Substitutions in a minibinder designed against a Bacteroidaceae transducer protein

The target was a transducer protein from Bacteroidaceae, possibly a single domain of it.

Target sequence: MAQNMMTMNRDDLLELKKRMENALDNDLLEDESFDINEFEEEVCTMEQDLEDYLPAARSSERKLITNILQLIAKVKDEYEFFDAAAERRALFPNGEDDY

Starting binder sequence: SSYEEYLRDLIVALKKLADENARLVEEMPEEVKRRYPRLYELLSEGPEADVREEFREALEEAERAPEAEKDLSELYRQFRRRLRELREEAEAAQ

Modelled complex:
């Protein structure tokens, strides 16, 4: 049986984009059924999947994926998720990890 | 391991926030203080203290805990939210 490899078609990417835009346009924390830990895990998984796919993406897909990754960064900031890359830049603004 | 590096980065971020405002540590949930006493000790030290040993102990503590990623990520969000509130209060008082 062939494994279902992750395949990102344009419709899947547009759906992801809408999900991130919705998170930025609405305060999801007001929803009683909203689980912020589950959402954080989902956002981080989507980010990793997009980053893993990006080297194989066609140029038109690449622009859309980059847009979605920028939206994800905004979602992480809005919902105050830990973002290791962002924190490293804040801790070491000149690129040094130690003194 | 990448998990160890993630936990290390998270603890570094928590320490940076704690150094900005000790109120964050004072307001830590008692359950978190109980589960992570080494982390609590680390975060309670002042910004000028040499905390290399305390940091190592806090990292080892987190690596042993079954739900550390979830617990510390939640604490991080609490610290971030609370620090933002405290800054807004200070600006409003100017």

All structures and binding outcomes described here were computed rather than measured.

The first mutant combined binder substitutions L10->F, E74->N and R77->Y, and ranked far lower than the starting design. Originally, L10 lay against target F82 and E74 hydrogen-bonded to target N37. R77 formed a salt bridge with target E40, hydrogen-bonded to N37 and rested against I36, E80 and F81. The mutant could not be placed reliably on the target, so its contacts were unknown and no single substitution could be blamed.

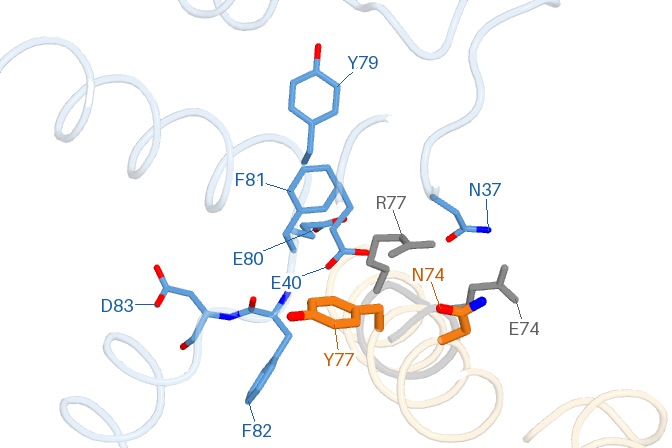
R77->Y and E74->N overlaid on the earlier pose near target N37, E40 and F81, with old side chains in gray, new ones in orange and target residues in blue. In every panel, a dashed line is a polar contact in that particular model; only those that persist from model to model count as bonds in the text.

A13->Y, R77->M and R84->K together were computed to be strongly unfavorable. No dependable binding geometry emerged. The small A13 had fitted against target F82 and E87, where tyrosine may have been too bulky. Methionine lacked the charge with which R77 met target E40, while lysine retained the charge that had paired R84 with target E80.

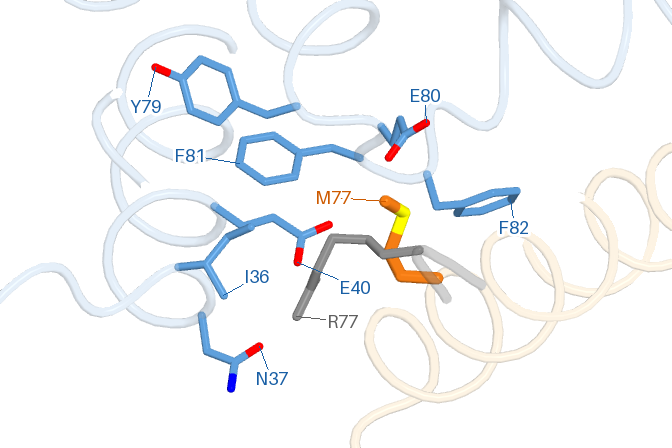
R77->M overlaid on the earlier pose near target I36, N37, E40 and F81.

Predicted affinity was much lower with Y76->V, R77->S and R81->T, and the binder's position became uncertain. Y76 had contacted target F81 and F82 and hydrogen-bonded to E87, while R81 had formed a salt bridge with target E80. The short replacements probably could not span these distances.

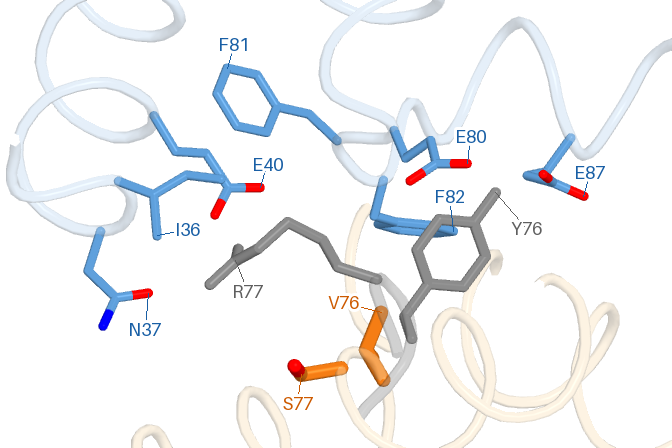
R77->S and Y76->V overlaid on the earlier pose near target E40, F81, F82 and E87.

The single substitution S73->H ranked higher than the starting design and became the running best. Serine had only grazed target E40, whereas histidine settled against it. The larger polar ring probably filled space beside this acidic side chain.

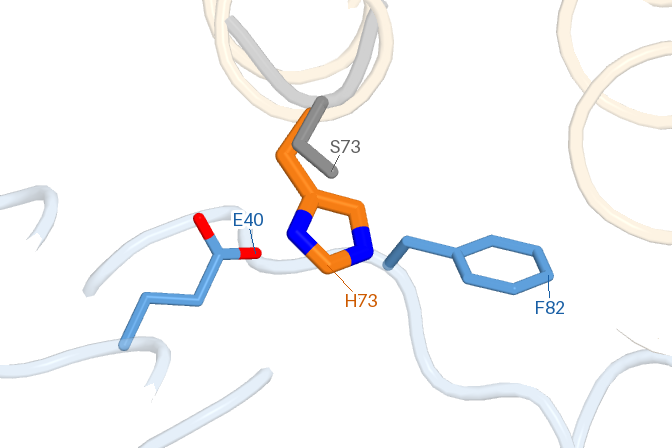
S73->H with target E40 and F82.

R84->P was predicted to destabilize the complex severely, and no reliable placement was found. Proline could not maintain the salt bridge to target E80. It also lacks a backbone amide hydrogen and may have distorted the binder helix carrying Y76 and R77.

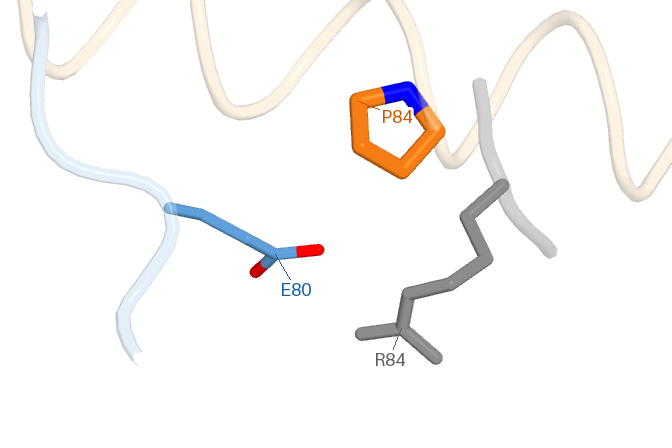
R84->P overlaid on the earlier pose beside target E80.

With H73->A, predicted affinity fell far below that of the running best, and the docking was ambiguous. Alanine was probably too short to preserve the histidine's contact with target E40. That did not fully explain the size of the loss, since the small serine had been tolerated here.

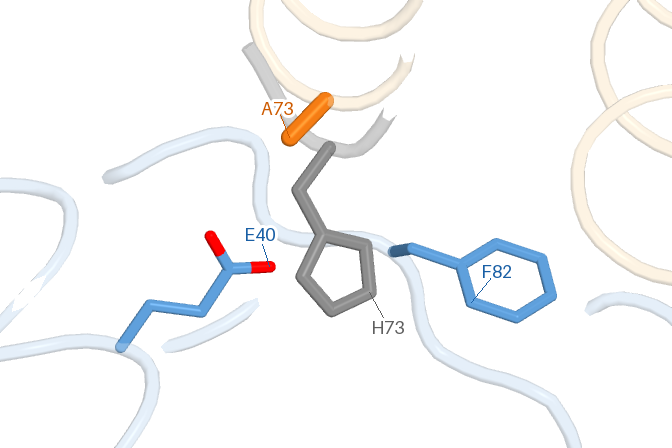
H73->A with target E40 and F82.

A mutant carrying Y6->R, E74->N and A93->E ranked much lower and had no well-defined binding mode. Arginine replaced an aromatic partner of target F82, and asparagine shortened the side chain that had hydrogen-bonded to target N37. A93 had made no persistent contact, which made the other two substitutions the likelier causes.

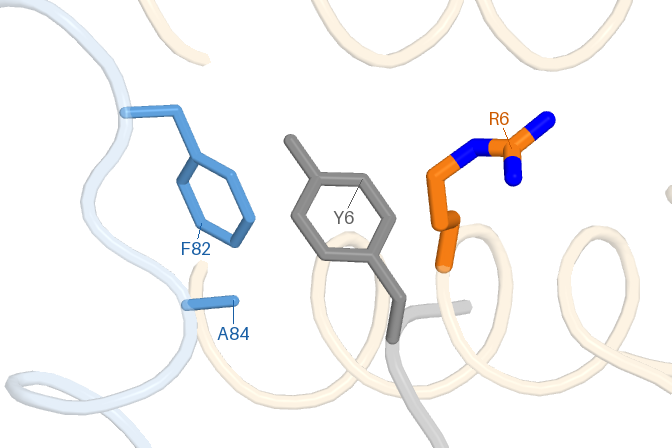
Y6->R with target F82 and A84.

The combination of K16->R, E45->K and R81->K was computed to be strongly favorable and became the running best. K16 had lain against target L91. R16 kept that contact, extended to A90 and formed a salt bridge with E87, plausibly because arginine offers a longer reach and a broad charged tip. Loop position 45 had no lasting target contact before or after, and K81 only brushed target E80, giving up the earlier salt bridge. R16 was the likeliest source of the gain, although it was not tested alone.

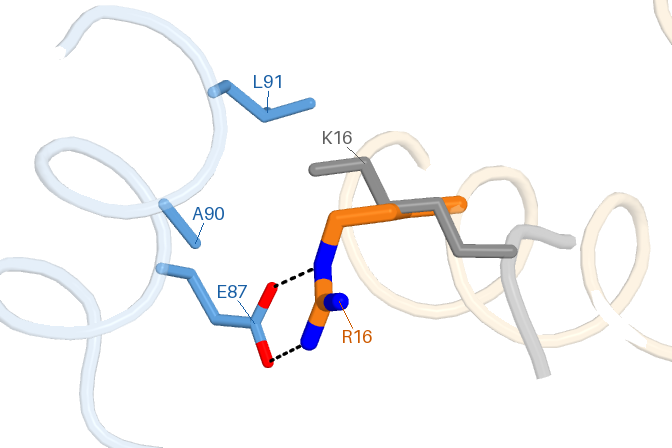
K16->R with target E87, A90 and L91.

Y6->Q lowered predicted affinity sharply. Glutamine did not keep the tyrosine's contact with target F82, and the binder shifted on the target. A new hydrogen bond from H73 to target E40 did not compensate, suggesting that the contact between aromatic rings helped hold the binder in position.

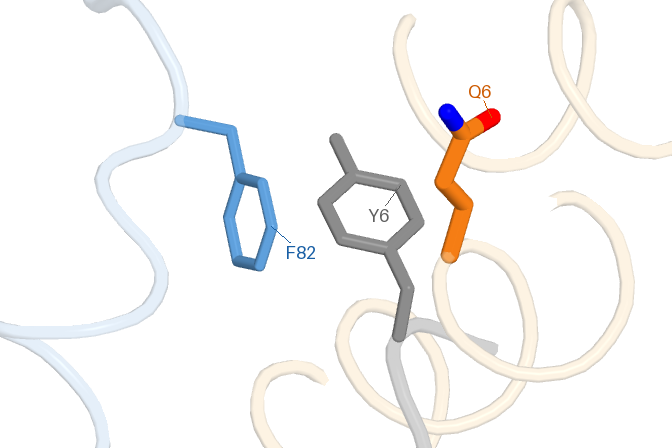
Y6->Q with target F82.

The reversion K81->R left the ranking essentially unchanged and was not retained. Both side chains made only marginal contact with target E80, so the original salt bridge did not return. The choice between them appeared to matter little in this background.

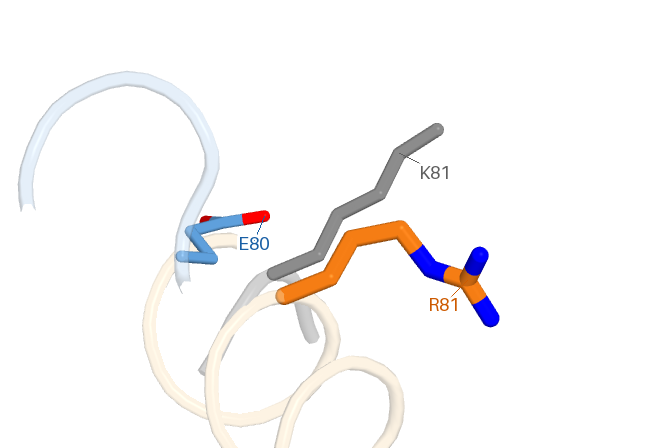
K81->R with target E80.

Together, E31->D, E69->K and Q78->F were predicted to stabilize the complex, and this mutant became the running best. E69 had made no sustained contact, whereas K69 formed a salt bridge with target E41. Positions 31 and 78 did not engage the target in either form. Charge reversal beside an acidic patch was the simplest explanation, though the substitutions were not separated.

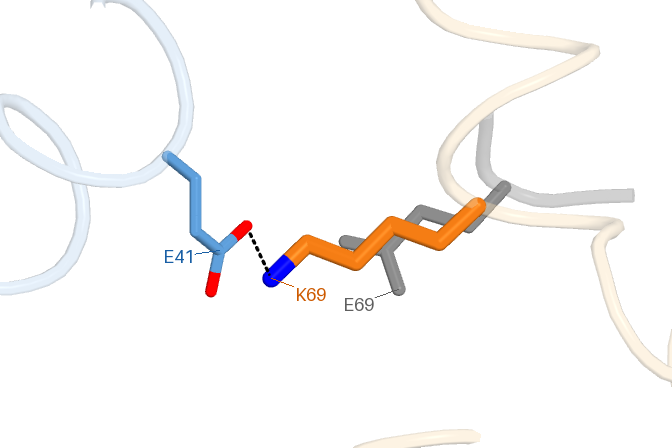
E69->K with target E41.

The mutant with K70->T, H73->N and R80->K ranked far below the running best. Position 70 remained at the fringe of target N37. N73 only skimmed target E40 and F82, losing the histidine's closer fit, and K80 stayed against target E80 but lost the salt bridge to target D77. Elsewhere, binder R77 gained contact with target E80, but R16 lost target A90 and Y76 no longer nestled against target E87. Keeping a positive charge at position 80 thus did not preserve its pairing in this combination.

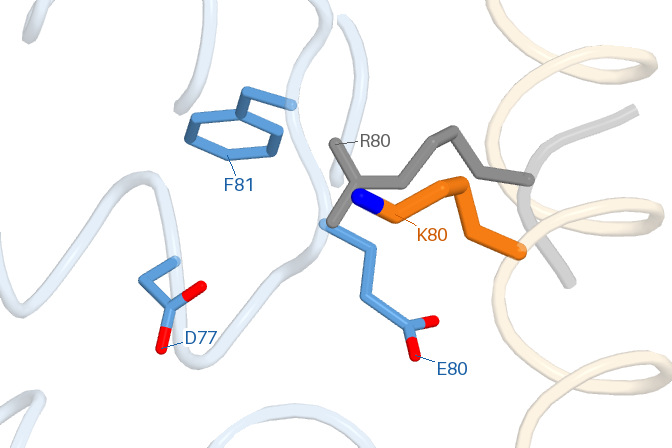
R80->K with target D77, E80 and F81.

Predicted affinity was about the same with L10->M, and leucine was kept. Methionine rested against target F82 as leucine had, suggesting that either medium-sized hydrophobic side chain suited the site.

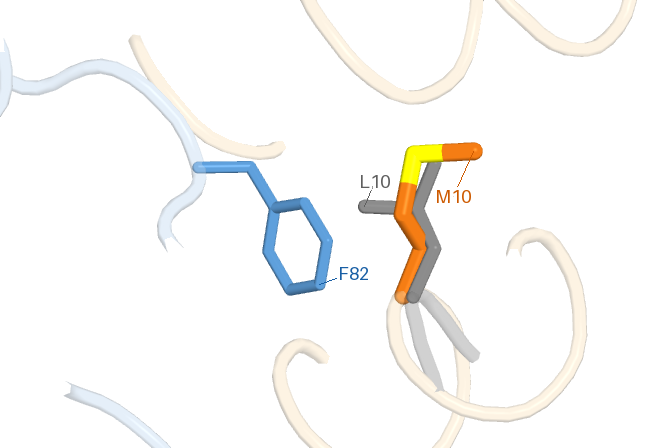
L10->M with target F82.

R80->N, K81->R and R84->P were computed to be highly unfavorable as a set, and yielded no trustworthy model of the complex. They removed the arginines that paired with target D77 and E80. K81->R had been neutral alone and R84->P strongly unfavorable, so the proline could have accounted for the result, leaving the effect of R80->N unresolved.

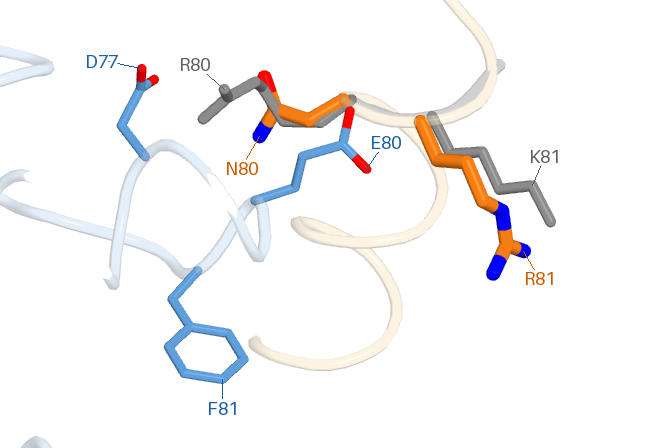
R80->N and K81->R overlaid on the earlier pose near target D77, E80 and F81.

Combining Y6->H, E74->Q and R77->L was predicted to destabilize the complex greatly, with no settled orientation for the binder. Histidine offered target F82 a smaller, more polar ring, and glutamine could in principle still hydrogen-bond to target N37. Leucine could reproduce neither of R77's polar interactions with target N37 and E40. The individual contributions remained unknown.

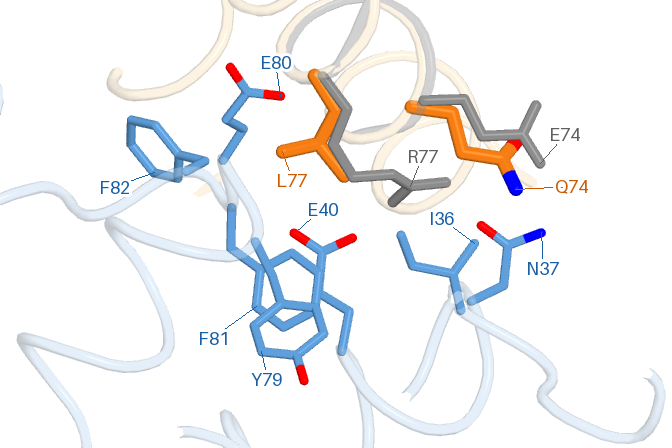
R77->L and E74->Q overlaid on the earlier pose near target I36, N37, E40 and F81.

R77->E alone ranked far lower than the running best and could not be positioned with confidence. It put a negative charge where arginine had paired with target E40, and probably also weakened contact with target I36, N37 and F81. Repulsion may have contributed, but mutants with uncharged residues here had also ranked far lower, consistent with a need for arginine's charge and reach.

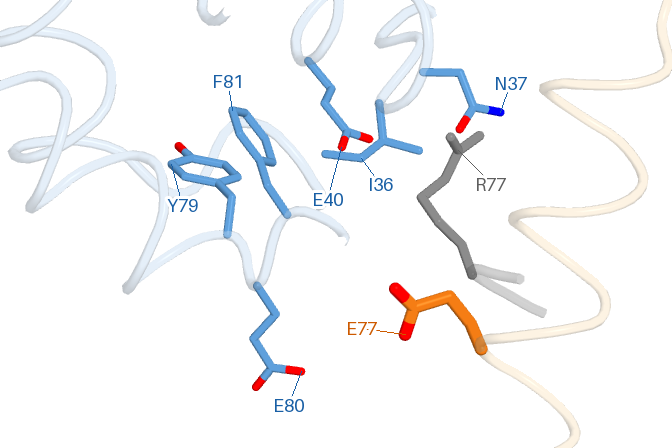
R77->E with target I36, N37, E40 and F81.

The best design overall carried K16->R, E31->D, E45->K, E69->K, S73->H, Q78->F and R81->K. It ranked far higher than the starting design, and its interface was predicted with confidence.

Final binder sequence: SSYEEYLRDLIVALKRLADENARLVEEMPEDVKRRYPRLYELLSKGPEADVREEFREALEEAERAPEAKKDLHELYRFFRKRLRELREEAEAAQ

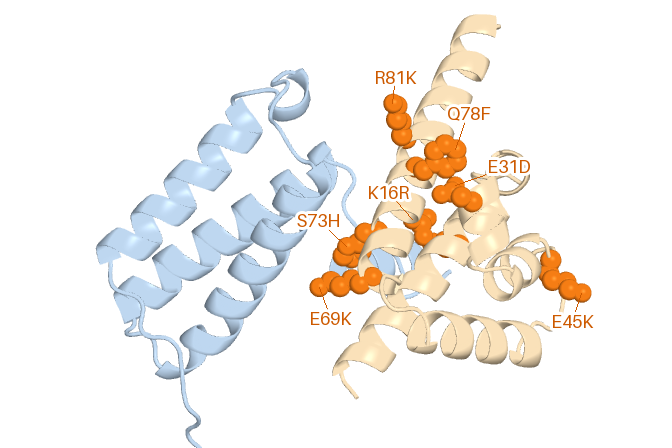
The whole final complex, with the target in pale blue, the binder in pale orange and side chains that differ from the start as orange spheres.

The predictions favored a binder that covered the target's aromatic loop residues and met the surrounding acidic residues with long, positive side chains. Target F82 was best served by tyrosine at binder position 6, leucine or methionine at 10, and the retained A13 and Y76, with Y76 also contacting target F81 and hydrogen-bonding to E87. The favored charge pairs were binder R16 with target E87, binder K69 with target E41, binder R77 with target E40, binder R80 with target D77, and binder R84 with target E80. Histidine at binder position 73 added contact with target E40, and binder E74 supplied a hydrogen bond to target N37. Position 81 accepted lysine or arginine.

Single substitutions argued against glutamine at binder position 6, alanine at 73, glutamate at 77 and proline at 84. Replacements of A13, E74, Y76 and R80 appeared only in combinations, so the case for keeping them was less direct. Overall, the predictions favored preserving the aromatic contacts, the reach of the basic side chains and the helix that presented most of them.